Q: A tryptophan on one of the target's strands lies against several antibody side chains. What are the molecules?

A: The target is brain-specific angiogenesis inhibitor 1-associated protein 2-like protein 1, and the binder is an antibody Fv, numbered sequentially along each chain. Every structure and binding outcome here comes from computation, not measurement.

Q: I have the target as: GSHMKKQKVKTIFPHTAGSNKTLLSFAQGDVITLLIPEEKDGWLYGEHDVSKARGWFPSSYTKLLEE

And the starting design as: VH: EVQLVESGGGLVQPGGSLRLSCAASGYTFTDYDINWVRQAPGKGLEWVGWIDPENGETTYAADFKRRFTFSLDTSKSTAYLQMNSLRAEDTAVYYCAKELPSESVPGIWLDVWGQGTLVTVSS VL: DIQMTQSPSSLSASVGDRVTITCSASQDIYKFLNWYQQKPGKAPKVLIYFASHLESGVPSRFSGSGSGTDFTLTISSLQPEDFATYYCQQAWDAPYTFGQGTKVEIK

That tryptophan is target Trp43. With the start as our reference, what does heavy-chain Gly107Ser do?

A: Gly107, in CDR-H3, has no lasting target contact. Computed binding goes down, and the complex cannot be placed reliably. The loop may need glycine's backbone freedom.

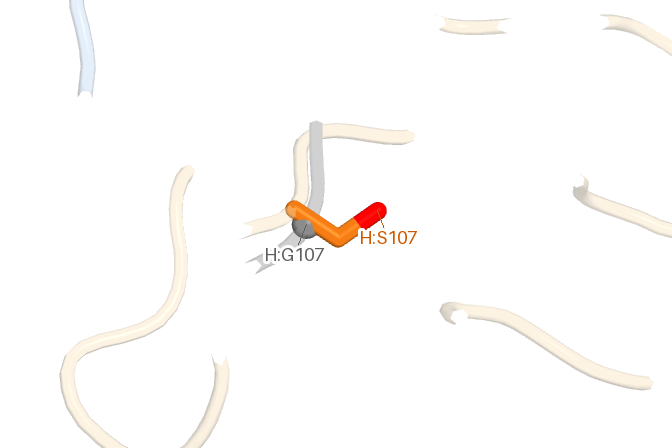
Heavy-chain Gly107Ser, with no target residue near enough to draw; close-ups show old side chains gray, new ones orange and target residues blue. The close-ups each come from a single predicted structure, whose polar contacts are dashed; the description keeps to bonds found in a majority of the models.

Q: What about heavy-chain Asp52Tyr/Pro106Leu?

A: Asp52 forms a salt bridge with target Lys21, and Pro106 rests against target Trp43 and Trp56. The pair is predicted to be severely damaging. No dependable pose emerges; losing the charge, the rigid ring or both could be responsible.

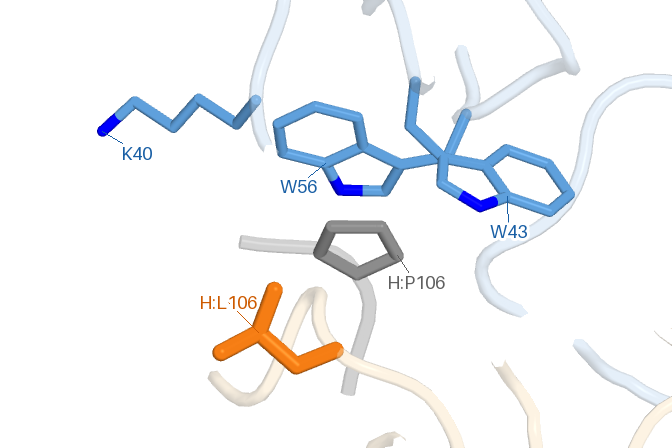
Heavy-chain Pro106Leu with target Lys40, Trp43 and Trp56.

Q: And heavy-chain Asp33Gly with light-chain Phe50Leu?

A: Asp33 also pairs with target Lys21, while Phe50 lies against target Asp41. This variant is less likely to bind, by the model. Its placement is uncertain, and neither substitution can be singled out.

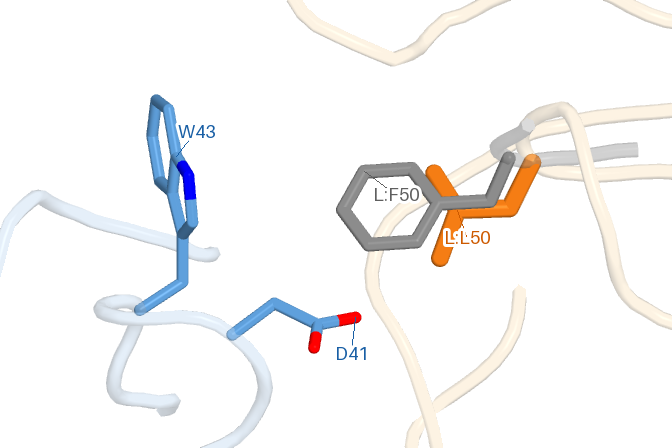
Light-chain Phe50Leu with target Asp41 and Trp43.

Q: How does heavy-chain Pro101Leu with light-chain Lys31Arg fare?

A: Pro101 meets target Thr22, and Lys31 makes a salt bridge with target Asp41. Computed binding falls, with no trustworthy pose. Arginine keeps the charge, so its shape or a loosened CDR-H3 may matter.

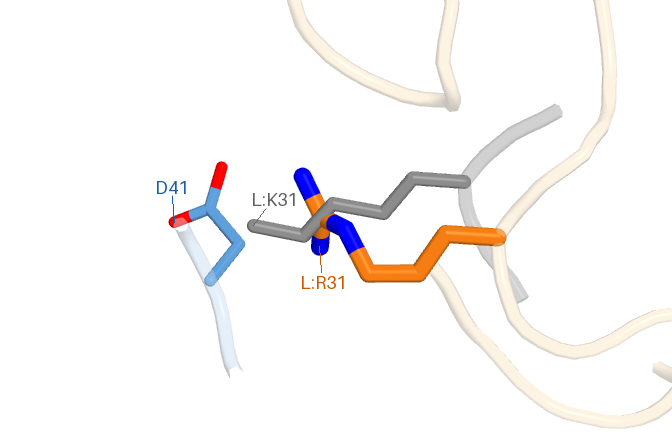
Light-chain Lys31Arg with target Asp41.

Q: What happens with heavy-chain Val105Trp?

A: Valine only grazes target Lys40 and Trp56. The substitution is predicted to be advantageous and enters the reference. Tryptophan lies against target Lys40 and Asp41, and light-chain Trp92 gains a backbone hydrogen bond to target Asn20. The broad ring probably covers surface that valine hardly reaches.

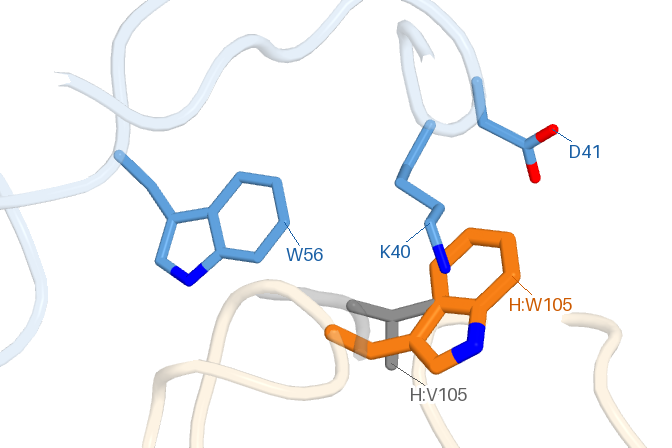
Heavy-chain Val105Trp with target Lys40, Asp41 and Trp56.

Q: Take heavy-chain Asp33Asn with light-chain Phe32Gly.

A: Asp33 pairs with target Lys21; Phe32 sits against target Leu23 and Trp43. Computed binding drops sharply, and the pose is unresolved. A charge and a hydrophobic ring disappear together, so either could contribute.

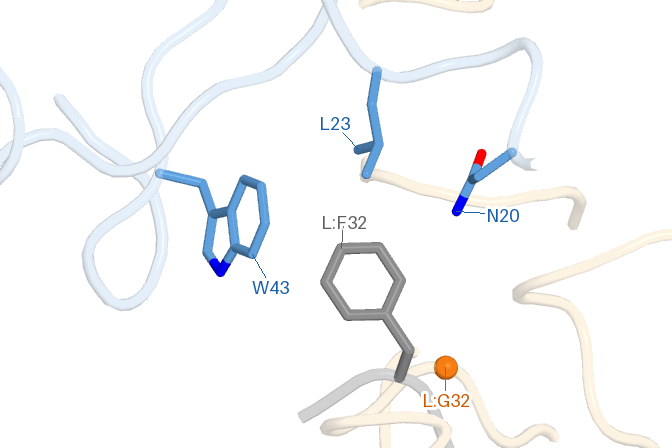
Light-chain Phe32Gly with target Asn20, Leu23 and Trp43.

Q: What does heavy-chain Ser102Thr/Ser104Thr do?

A: Ser102 has a backbone hydrogen bond to target Trp56, and Ser104 brushes target Lys40 and Trp56. The pair is predicted to be tolerated, leaving the reference in place. Thr102 keeps the bond and adds contact with target Thr22, while Thr104 stays peripheral. The extra methyl groups apparently fit without helping.

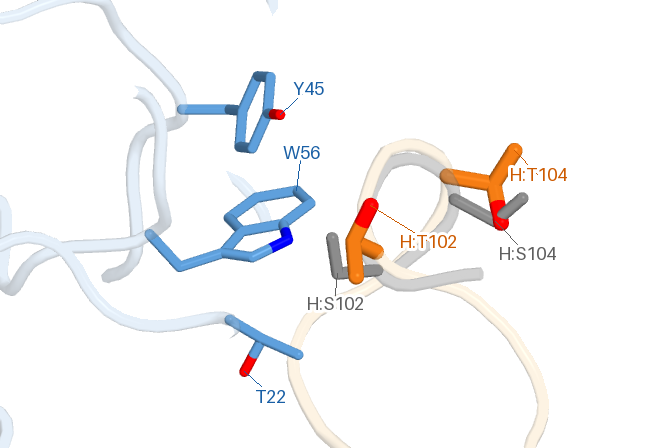
Heavy-chain Ser102Thr/Ser104Thr with target Thr22, Tyr45 and Trp56.

Q: And heavy-chain Asp33Pro?

A: This removes one salt bridge to target Lys21. Computed binding is about unchanged, and the reference stays. Proline scarcely reaches the lysine, so that bridge seems dispensable, perhaps because heavy-chain Asp52 offers another.

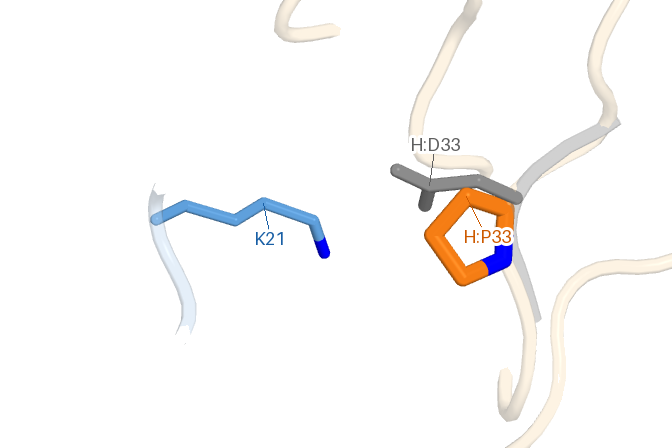
Heavy-chain Asp33Pro with target Lys21.

Q: What about heavy-chain Asp33Tyr with light-chain Lys31His?

A: Asp33 pairs with target Lys21, and Lys31 now only skims target Asp41. The model finds this design less likely to bind. Tyr33 lies against Lys21, and His31 brushes target Trp43. Since proline is tolerated at 33, tyrosine's bulk or the loss of Lys31 is a likelier cause than the missing acid.

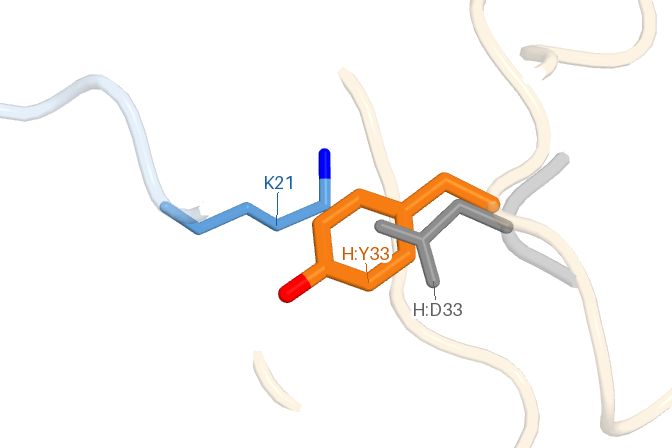
Heavy-chain Asp33Tyr with target Lys21.

Q: What does light-chain Phe32Gly do alone?

A: It removes the ring touching target Leu23 and Trp43. This is predicted to be damaging, though less so than alongside heavy-chain Asp33Asn. Glycine holds no contact, and light-chain hydrogen bonds to target Ser19, Asn20 and Asp41 vanish. New polar contacts elsewhere apparently cannot make up for the uncovered hydrophobic patch.

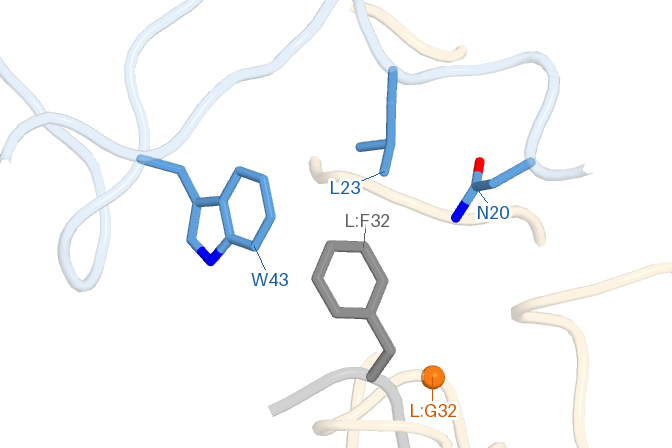
Light-chain Phe32Gly with target Asn20, Leu23 and Trp43.

Q: And heavy-chain Ser104Ala/Pro106Val?

A: Ser104 grazes target Lys40 and Trp56, while Pro106 nestles against both and target Trp43. Computed binding goes down steeply, with no reliable pose. Both variants lacking Pro106 suffer badly, suggesting that its ring suits the tryptophans or shapes the loop, though neither isolates it.

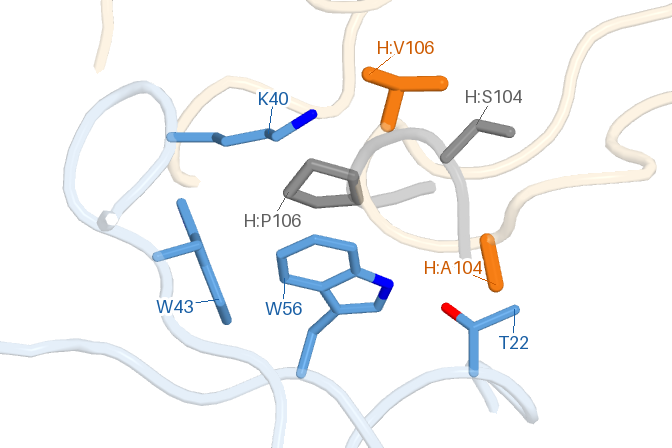
Heavy-chain Ser104Ala/Pro106Val with target Thr22, Lys40, Trp43 and Trp56.

Q: How about light-chain Phe50Met/Trp92Tyr?

A: Phe50 contacts target Asp41 and Trp43. Trp92 contacts target Leu23 and Trp43, with a backbone hydrogen bond to target Asn20. The pair is more likely to bind, by the model, and becomes the reference.

Met50 makes only glancing contact. Tyr92 leaves Trp43, keeps Leu23 and Asn20, and hydrogen-bonds to the backbone of target Thr16. Light-chain Tyr30 also gains a bond to target Tyr61. The new hydroxyl plausibly helps, but the substitutions are not separated.

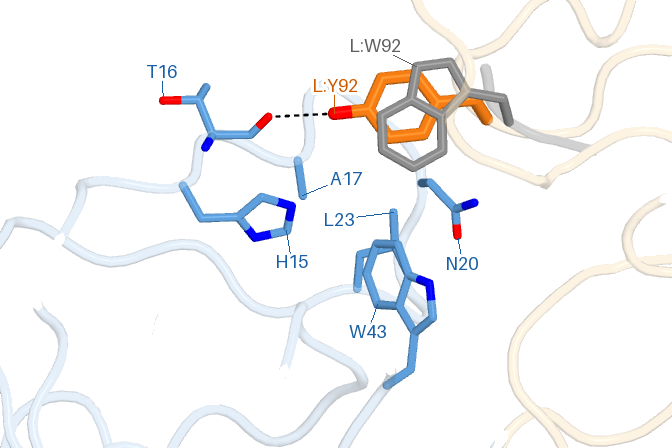
Light-chain Trp92Tyr with target His15, Thr16, Ala17, Asn20, Leu23 and Trp43.

Q: What comes of light-chain Met50Phe/Ala94Thr?

A: Met50 skims target Asp41 and Trp43; Ala94 has a backbone hydrogen bond to target Ser19. Computed binding goes up, and both substitutions join the reference. Phe50 regains close contact with Asp41 and Trp43, and Thr94 adds a second bond to Ser19. Light-chain Tyr92 gains bonds to the backbone of target Gly18 and Asn20. The restored ring, the added hydroxyl or both may explain the gain.

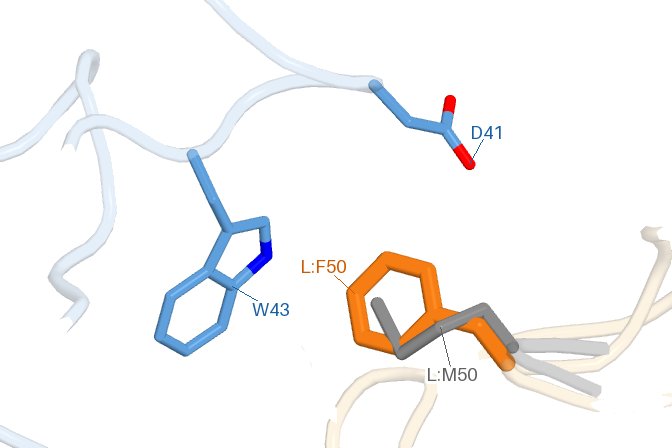
Light-chain Met50Phe with target Asp41 and Trp43.

Q: And heavy-chain Ser102Asn/Gly107Ser?

A: Ser102 has its backbone bond to target Trp56, and Gly107 has no regular partner. The combination is predicted to be damaging. Asn102 loses the bond, Ser107 finds no contact, and heavy-chain Pro106 leaves target Lys40, although new backbone bonds form nearby. A reshaped CDR-H3 would fit the earlier result for Gly107Ser alone.

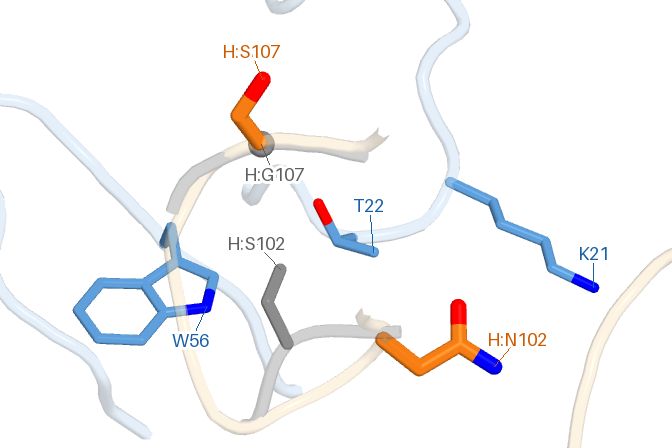
Heavy-chain Ser102Asn/Gly107Ser with target Lys21, Thr22 and Trp56.

Q: What about heavy-chain Ser104Asp with light-chain Phe32His?

A: Ser104 brushes target Lys40 and Trp56, and Phe32 spans target Leu23 and Trp43. Computed binding declines. Asp104 forms no salt bridge with Lys40, while His32 keeps Trp43 but loses Leu23. A smaller, polar ring probably suits that patch less well, though the aspartate may contribute.

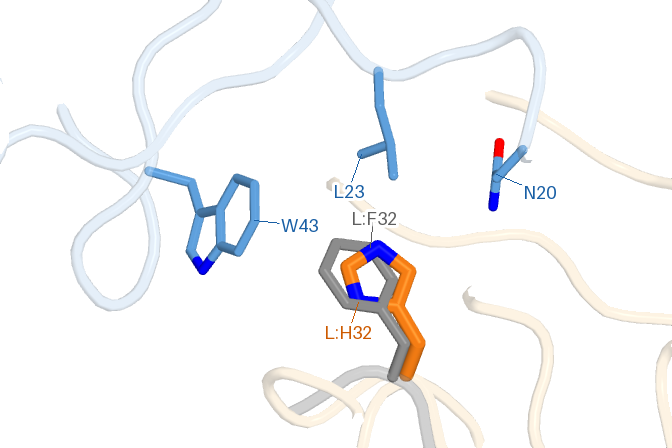
Light-chain Phe32His with target Asn20, Leu23 and Trp43.

Q: How does light-chain Tyr30Leu fare?

A: Tyr30 lies against target Trp43 and hydrogen-bonds to target Tyr61. By the model, the variant is far less likely to bind. Leucine keeps Trp43 but loses the bond. Light-chain Tyr92 also loses target Thr16 and Ala17, and heavy-chain Pro106 loses target Lys40, suggesting a wider disturbance.

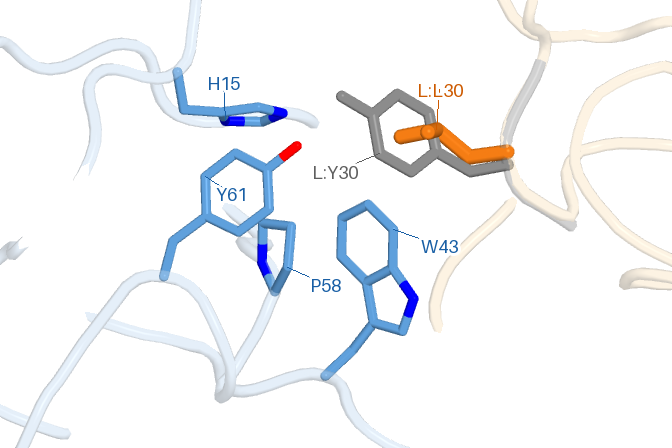
Light-chain Tyr30Leu with target His15, Trp43, Pro58 and Tyr61.

Q: And light-chain Tyr30Pro/Tyr96Phe?

A: Tyr30 has those same partners, while Tyr96 lightly touches target Ser19, Asn20 and Lys21. The pair is predicted to be tolerated, and the reference stands. Pro30 contacts target Trp43, Phe96 settles against Asn20, and light-chain Tyr92 trades its bond to target Thr16 for one to Ser19. Proline also lacks the bond to target Tyr61, so that loss alone may not explain leucine's result. Phe96 might compensate, but the contacts do not settle it.

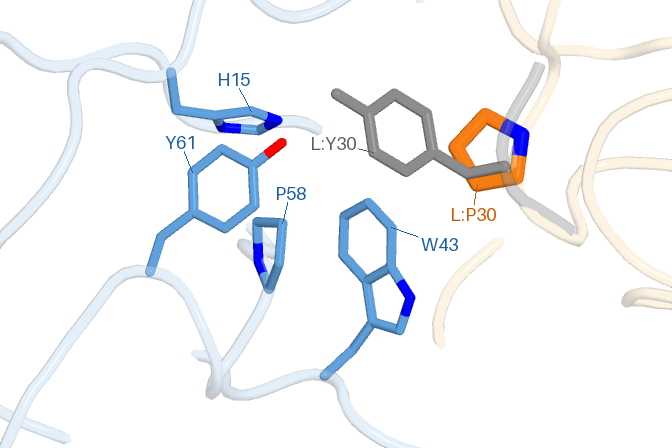
Light-chain Tyr30Pro with target His15, Trp43, Pro58 and Tyr61.

Q: Which design comes out best overall?

A: The one carrying heavy-chain Val105Trp and light-chain Trp92Tyr/Ala94Thr, with light-chain Phe50 restored. It is far more likely to bind than the start, by the model, and its interface is predicted with moderate confidence.

Its sequence is: VH: EVQLVESGGGLVQPGGSLRLSCAASGYTFTDYDINWVRQAPGKGLEWVGWIDPENGETTYAADFKRRFTFSLDTSKSTAYLQMNSLRAEDTAVYYCAKELPSESWPGIWLDVWGQGTLVTVSS VL: DIQMTQSPSSLSASVGDRVTITCSASQDIYKFLNWYQQKPGKAPKVLIYFASHLESGVPSRFSGSGSGTDFTLTISSLQPEDFATYYCQQAYDTPYTFGQGTKVEIK

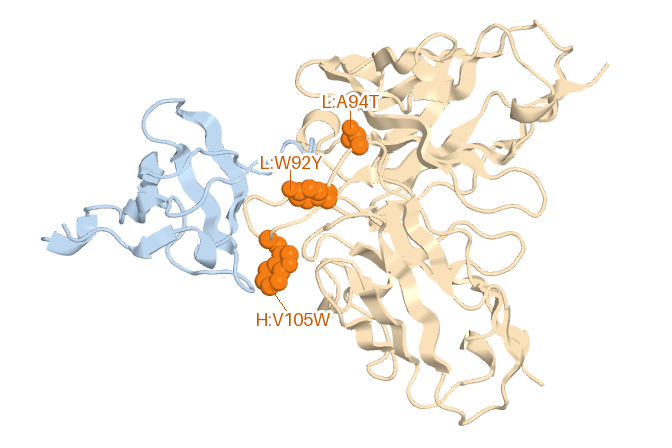
The final complex, with the target pale blue, the binder pale orange and side chains differing from the start as orange spheres.

Q: What does this target want from a binder?

A: The predictions favor rings around target Trp43: light-chain Tyr30, Phe32 and Phe50, and heavy-chain Pro106. They also favor a large aromatic at heavy-chain 105, beside target Lys40. Along the target loop from Thr16 to Asn20, they favor hydrogen bonding from light-chain residues 91 to 94, including Tyr92 and Thr94, though neither substitution is tested alone.

Heavy-chain Asp52 facing target Lys21 and light-chain Lys31 facing target Asp41 seem worth keeping, on evidence from paired substitutions. There is some latitude for proline at heavy-chain 33 and threonine at heavy-chain 102 and 104. The predictions argue against serine at heavy-chain 107, leucine at light-chain 30, stripping the ring from light-chain 32 and, less directly, replacing heavy-chain Pro106.